# Designing an antibody Fv against a bleomycin resistance protein

The target is a bleomycin resistance protein from Pseudomonadota. The site spans strands, neighboring helices and connecting loops, offering a mix of charged side chains, hydrophobic surface and exposed backbone.

Target sequence: MIDVFPEADTLPLFPSRDFKKTIAFYDKLGFGVDLHVPGPEGYLILVSGPMELHFFPCPDLDPKTSIVGVYIRSDDVDTLFDIISPEFLPGEGIPRYEPPADRPWGMREFYVVDEDGSILKFGQQIE

Starting design: VH: QVQLVQSGAEVKKPGASVKVSCKAFGYPFNYYYIHWVRQAPGQGLEWVGWINLNLGETNYAQKFQGRVTMTRDTSISTAYMELSRLRSDDTAVYYCARGRGPYSTLGIWGQGTMVTVSS VL: DIQMTQSPSSVSASVGDRVTIACRASESDYVLLNWYQQRPGKAPQLLIYADDILQSGVPSRFSGSGSGTDFTLTINSLQPEDFATYYCQQSDYDGSTFGGGTKLEIK

Computed backbone of the complex, before any changes:
């Protein structure tokens, strides 16, 4: 009996109102298309090196009501922030970014919120 | 600066093979795909295939299946395309281009490698 | 394989003109369409991807439109540097196919 999951990966699955808009948004963050199946039973997979995001169609989504997100651990969030370069986004609203900052829970974090309200949280332990 | 630099021009006889190289600079090579595209003199662009540089997985256009092999050497950031059993209608400029996936936006291109097949 | 039919094969125009180039896919399943510009003796350069998204650094006089099987590249107010050959490209799960090209010449 295996008492842990040693050979499984967990992948984020986000809603998208419009796959082409999602492609354009994530292209600016360094993602390319791995799979694109259009239509109401469609599917989208975006990749950036080892990073893989999955999307399902949700054309009636209200982005302000979104509760989905992913937490991404990094050894150097400041370098990752510079690589991703999300400053083309507004500092508030949907979509947005929030720059790296130290949080009371012992993490240094930055955030990106996509056009559908899904949040990418990047975090590094403070030493 | 991000760039792709290809090997020099080749002249081959029908029935021979050619191996074109594509060396990447200025980015993490093995996180990307390389697509190969050829252009016969005075003609349009023709997609040959892609290679996933991390896994070594390949996908070839049906026309080239069985004659083309795409490989890479990640230690020197170099992709290769080998085309065998050459014919005169394989005469073309062969380009490598960088993509982020199989559904690829080809934003970075090599300078091209002229391959001439003549008796 | 998806076939891409591009028209016209050539067009003559003057600086300041509006030019439209058409591209038709034989099938519409999973297609994402890109447009490239190629100057003589140079590698292609990406202009438009995913049907209508303008590549960074490309002038706003270029635009893409279309859906399903019919796609259009429009160039508003032609400039001298726009005289080149233009290619559409589809990608799907089976691979990629380019259109035959449209040569844009100065009148």
């Amino acid at each position: 009996m295996i008492d842990v999951f040693p050979e499984a990966d967990t992948l984020p699955l986000f809603p998208s109102r419009d796959f082409k808009k999602t492609i354009a948004f994530y292209d600016k963050l360094g993602f390319g298309v791995d799979l694109h199946v259009p239509g109401p039973e469609g599917y989208l997979i975006l990749v950036s090196g080892p990073m893989e995001l999955h999307f399902f169609p949700c054309p009636d989504l209200d982005p302000k009501t979104s509760i989905v997100g992913v937490y991404i651990r990094s050894d150097d969030v400041d370098t990752l922030f510079d690589i991703i370069s999300p400053e083309f986004l507004p500092g508030e609203g949907i979509p947005r970014y929030e720059p790296p900052a130290d949080r009371p829970w012992g993490m240094r974090e930055f955030y990106v919120v996509d056009e559908d309200g899904s949040i990418l949280k990047f975090g590094q332990q403070i030493e | 600066q991000v760039q792709l630099v290809q090997s020099g021009a080749e002249v081959k006889k029908p029935g021979a093979s050619v191996k074109v190289s594509c060396k990447a600079f200025g980015y993490p090579f093995n996180y990307y795909y390389i697509h190969w595209v050829r252009q016969a003199p005075g003609q349009g662009l023709e997609w040959v295939g892609w290679i996933n540089l991390n896994l070594g997985e390949t996908n070839y256009a049906q026309k080239f299946q069985g004659r083309v092999t795409m490989t890479r050497d990640t230690s020197i950031s170099t992709a290769y395309m080998e085309l065998s059993r050459l014919r005169s209608d394989d005469t073309a400029v062969y380009y490598c281009a960088r993509g982020r996936g199989p559904y690829s936006t080809l934003g970075i291109w090599g300078q091209g490698t002229m391959v001439t097949v003549s008796s | 394989d998806i076939q891409m039919t591009q028209s016209p094969s050539s067009v003559s125009a003057s600086v300041g003109d509006r030019v439209t180039i058409a591209c038709r896919a034989s099938e519409s399943d999973y297609v994402l369409l890109n447009w490239y510009q190629q100057r003589p003796g140079k590698a292609p350069q990406l202009l438009i991807y995913a049907d209508d998204i303008l590549q960074s650094g490309v002038p706003s006089r270029f635009s893409g439109s279309g859906s399903g099987t019919d796609f259009t590249l429009t160039i508003n107010s032609l400039q001298p540097e726009d005289f080149a050959t233009y290619y559409c490209q589809q990608s799907d799960y089976d691979g990629s196919t380019f259109g035959g090209g449209t040569k844009l010449e100065i009148k």

All structures and outcomes here are computed by a structural model, so they are plausible but untested by experiment. Binder residues are marked VH (heavy chain) or VL (light chain) and numbered sequentially along each chain, without an antibody numbering scheme. Each variant is built from and compared with the current lead, the best design so far.

## The CDR1 loops and the VL framework

What does VL Y30V + Y49A do, shrinking a tyrosine in CDR-L1 and another in the framework?

The pair is computed to be highly unfavorable. In the starting design, VL Y30 rests against target V37 and P38, while VL Y49 lies against target D27 and hydrogen-bonds to it. The smaller side chains lack both ring and hydroxyl, which may explain the loss. The variant has no reliable placement on the target, however, and neither change can be blamed alone.

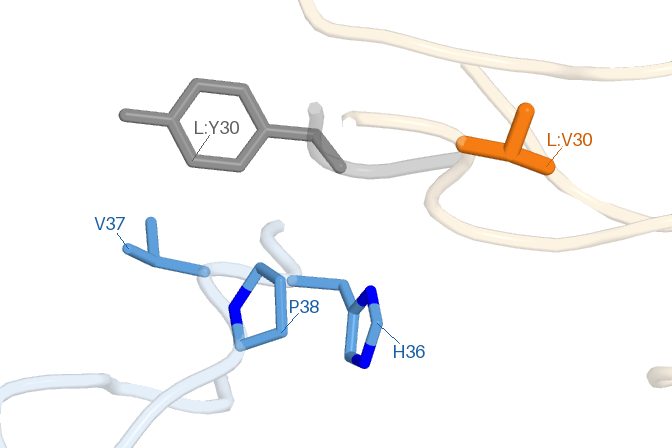
VL Y30V overlaid on the earlier pose near target H36, V37 and P38, with the old side chain gray, the new one orange and target residues blue. Each close-up shows one of several predicted models, with close polar atoms joined by dashes; the description keeps to bonds found in a majority of the models.

How does VH Y31P + VL L32F, altering both CDR1 loops, fare?

It comes out far behind in the prediction. VH Y31 only grazes target G49, whereas VL L32 sits against target V33 and H36. Proline could distort its loop and phenylalanine could crowd the interface, but the modelled complex is too uncertain to show either.

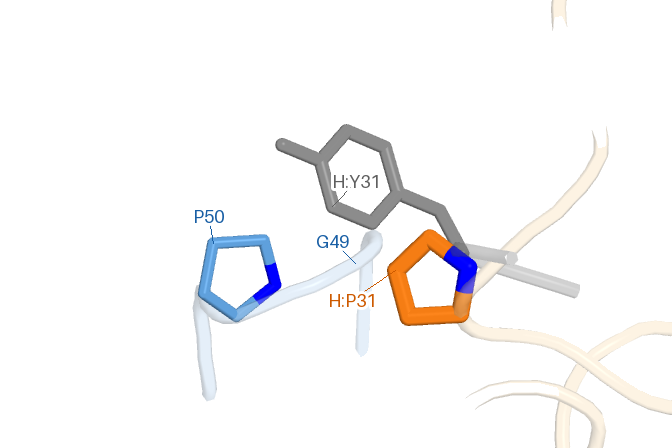
VH Y31P overlaid on the earlier pose, beside target G49 and P50.

What if CDR-L1 takes VL Y30K + L32N?

Predicted binding is much weaker, and the starting design remains the current lead. Charged and polar groups replace side chains that cover target V33, H36, V37 and P38. They probably suit this largely nonpolar patch poorly, though no dependable pose emerges to check.

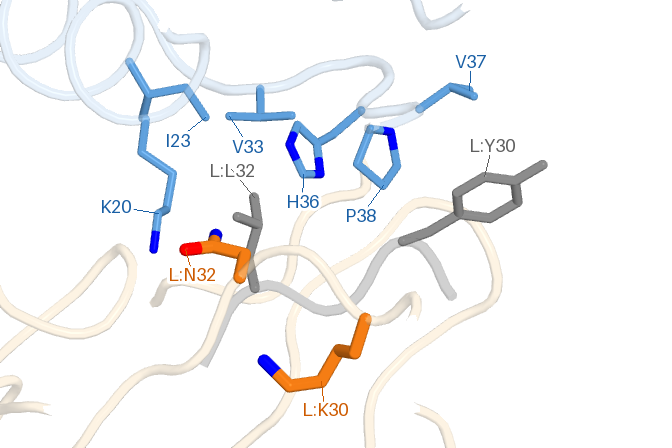
VL Y30K + L32N overlaid on the earlier pose, with target residues including V33, H36, V37 and P38.

## Around the target's charged helix

Does VH R100K, exchanging one positive residue for another in CDR-H3, matter?

The predicted effect is positive, and this variant becomes the current lead. Like arginine, lysine forms a salt bridge with target D27, hydrogen-bonds to its backbone and touches target G30 and F31. These matching contacts do not explain the gain.

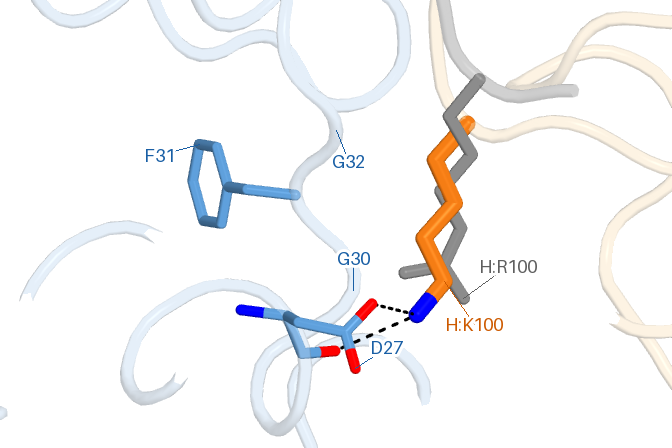
VH R100K beside target D27, G30, F31 and G32.

What follows from VH K100H + VL Y30W?

This pair is computed to be unfavorable. Histidine hydrogen-bonds to target D27 and the backbone of target F31 and reaches target G32, but the salt bridge disappears. VL Y30 touches only target V37 in the current lead, and tryptophan adds target L35 and H36. The lost charge pairing may outweigh the broader contact, although the two effects cannot be separated.

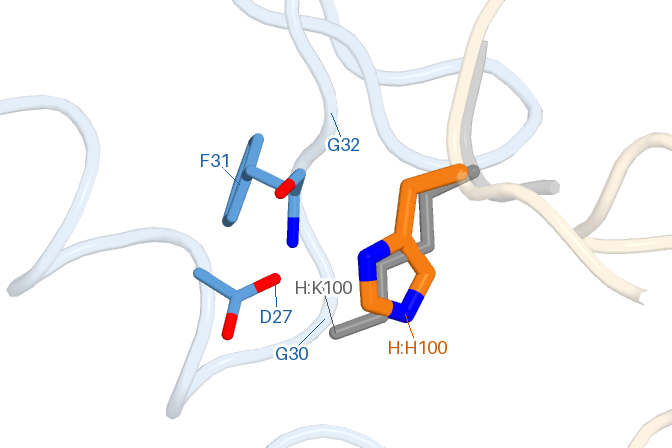
VH K100H with target D27, G30, F31 and G32.

How does VL D51E, lengthening an acid in CDR-L2, compare?

It comes out behind in the prediction. Aspartate both nestles against target K20 and forms a salt bridge with it. Glutamate keeps only the bridge, while neighboring VL D52 gains its own bridge to that lysine. The shorter acid's close fit seems to matter more than extra charge pairing.

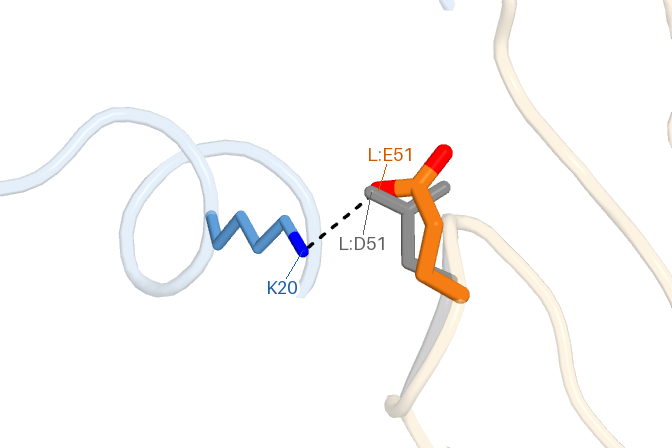
VL D51E next to target K20.

What happens with arginine at two positions, VH K100R + VL Y30R?

Predicted binding is weaker, so the current lead keeps VH K100 and VL Y30. VH R100 makes the same contacts as lysine, and VL R30 touches target H36 as well as V37. The earlier preference for lysine suggests that the reversal contributes to the drop, leaving the role of VL Y30R unclear.

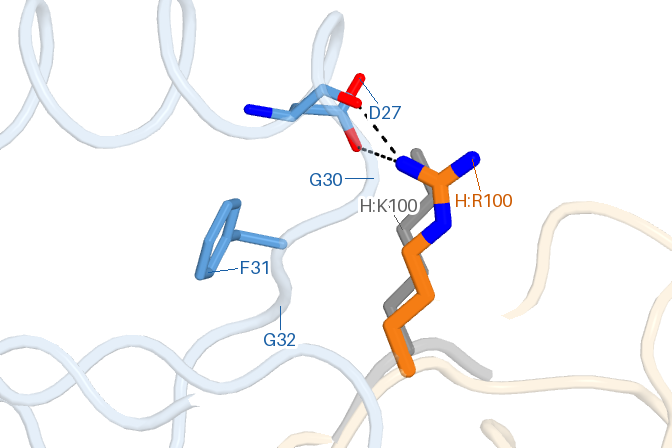
VH K100R near target D27, G30, F31 and G32.

## The target's strand edge and its flanks

What comes of VH P102I + Y103L in CDR-H3?

The variant comes out ahead in the prediction, and both changes are carried forward. VH I102 keeps proline's contact with target D34 and adds hydrogen bonds from its own backbone to that residue and to the backbone of target V33. VH L103 gives up tyrosine's contacts with target D34 and H36, including a hydrogen bond, but stays against target V33 and L35 and pairs backbone to backbone with V33.

Replacing proline frees a backbone NH, which plausibly helps the loop align with the strand, though neither change is tested alone. Elsewhere, VL Y30, D52 and I53 gain contacts with target P38, K20 and I23, respectively, and VH Y31 loses a backbone hydrogen bond to target G49.

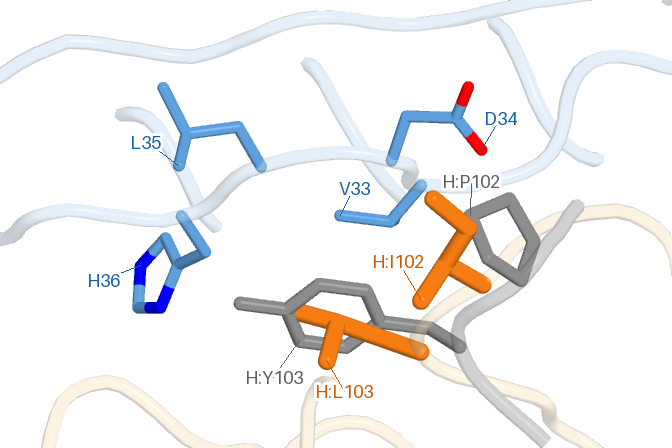
VH P102I + Y103L along target V33, D34, L35 and H36.

Where does VH L103M + VL Y49I leave the design?

The predicted effect is strongly negative. Methionine retains leucine's contacts and adds target D34 and H36, and VH Y31 regains its bond to target G49. VL I49 still touches target D27 but cannot supply tyrosine's hydrogen bond. Covering a carboxylate without that polar partner is a likely cost, though methionine may also contribute.

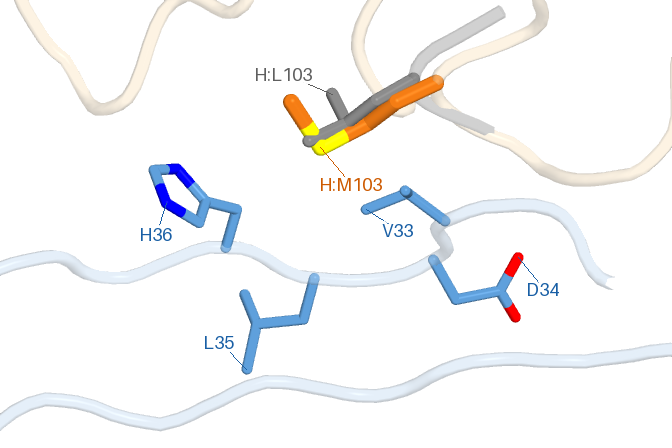
VH L103M beside target V33, D34, L35 and H36.

And VL Y49M + Y93N, in the framework and CDR-L3?

Predicted binding is far weaker. VL M49 also touches target D27 without hydrogen-bonding to it. In the current lead, VL Y93 meets target L35 and bonds to the backbone of target H36, whereas asparagine makes no lasting contact. The recently gained contacts of VL Y30, D52 and I53 vanish too. The missing VL Y49 hydroxyl is again a suspect, but its effect is not isolated.

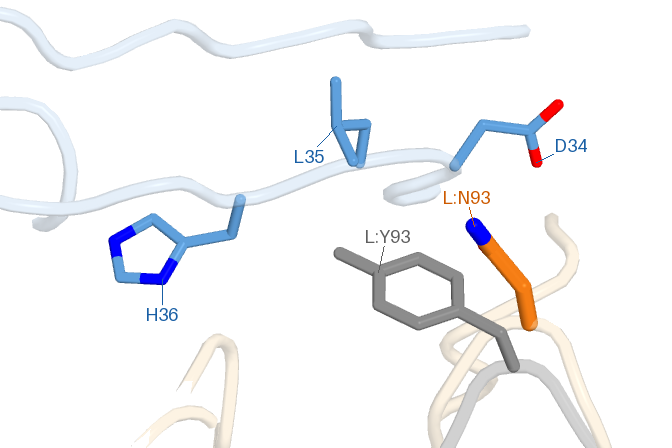
VL Y93N with target D34, L35 and H36.

## The charged contacts and the interface rim

What does an aromatic residue do in VH K100Y?

This single change is computed to be highly unfavorable, and the variant cannot be placed with confidence. Lysine holds target D27 through a salt bridge and a bond to its backbone, and leans on target F31. Tyrosine is neutral and bulkier, so lost charge, poor fit or both may be responsible.

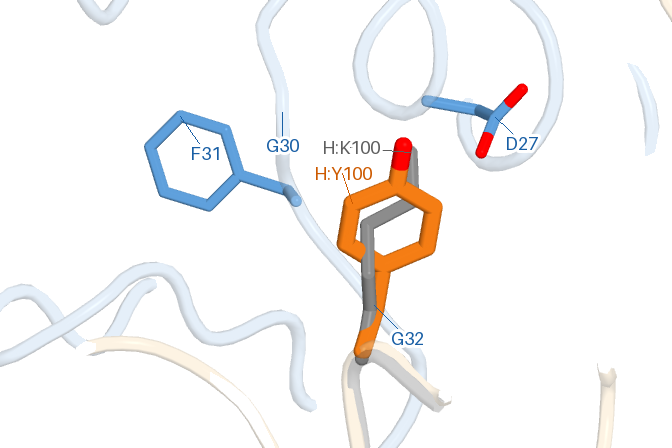
VH K100Y overlaid on the earlier pose, near target D27, G30, F31 and G32.

What is the effect of VL D52A, removing an acid from CDR-L2?

Predicted binding is essentially unchanged, and the current lead stays. Alanine loses the salt bridge to target K20, and VL I53 loses touch with target I23. That bridge appears dispensable, perhaps because VL D51 already pairs with the same lysine.

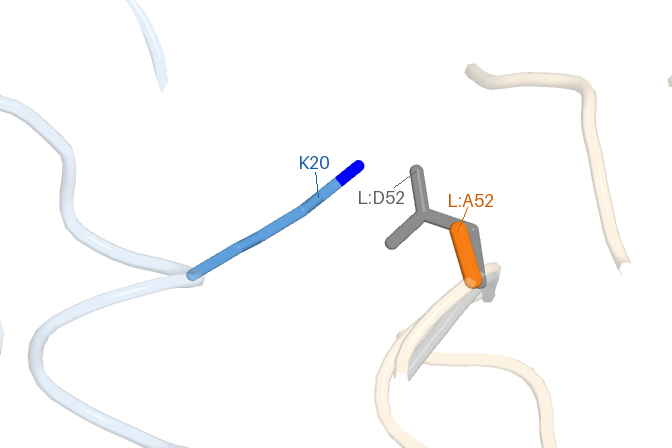
VL D52A beside target K20.

How do the adjacent changes VH K100Y + G101S turn out?

They fall far behind in the prediction, with no trustworthy pose. The lysine that pairs with target D27 is gone again, and serine adds a side chain where glycine skims target G32, V33, D34 and V47. Since VH K100Y alone causes a large drop, this says little about serine.

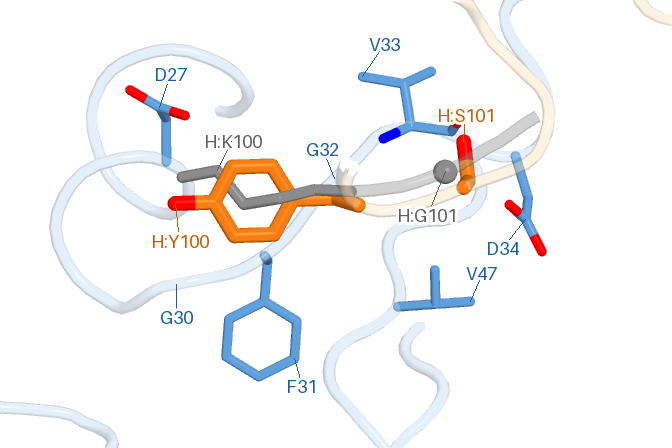
VH K100Y + G101S overlaid on the earlier pose, with target residues including D27, G32, V33, D34 and V47.

What about VH N54D + VL S96V, in CDR-H2 and CDR-L3?

The pair is computed to be favorable and joins the current lead. Neither position contacts the target consistently, before or after. Elsewhere, VH Y31 gains contact with target S48 and VH Y32 hydrogen-bonds to the backbone of target G30, while VL Y93 lets go of target L35 and H36. An indirect shift in loop shape or docking is possible, but the contacts establish no cause and credit neither change individually.

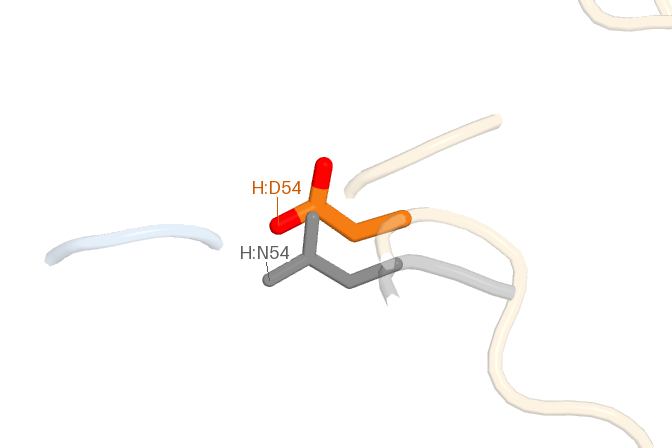
VH N54D, with no target residue near enough to draw.

## The whole interface

The best design overall carries VH N54D + R100K + P102I + Y103L and VL S96V. It comes out far ahead of the start in the prediction, with a confidently modelled interface.

Final design: VH: QVQLVQSGAEVKKPGASVKVSCKAFGYPFNYYYIHWVRQAPGQGLEWVGWINLDLGETNYAQKFQGRVTMTRDTSISTAYMELSRLRSDDTAVYYCARGKGILSTLGIWGQGTMVTVSS VL: DIQMTQSPSSVSASVGDRVTIACRASESDYVLLNWYQQRPGKAPQLLIYADDILQSGVPSRFSGSGSGTDFTLTINSLQPEDFATYYCQQSDYDGVTFGGGTKLEIK

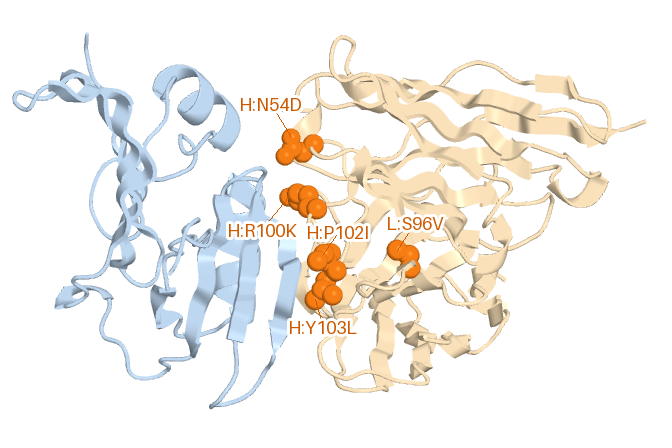
The final complex, with the target pale blue, the binder pale orange and side chains that differ from the start as orange spheres.

At target D27, the predictions favor a positive charge and a hydrogen-bond donor, supplied by VH K100 and VL Y49. Lysine does better than arginine and far better than tyrosine at VH 100. At target K20, they favor the short acid VL D51 over glutamate, while VL D52 appears optional.

Along target V33 to L35, they favor the aliphatic pair VH I102 and L103, which combines backbone hydrogen bonds with nonpolar contact. Hydrophobic and aromatic residues surround this core: VL Y30 and L32 by the strand, VL I53 on the helix, and VH P28 and Y31 against target I83.

The predictions argue against removing the charge at VH 100. They also discourage replacing VL Y49 or making VL 30 and 32 strongly polar, though that evidence comes only from paired changes. Extra contact is no reason to give up a polar bond to target D27, since the variants that make this trade come out behind.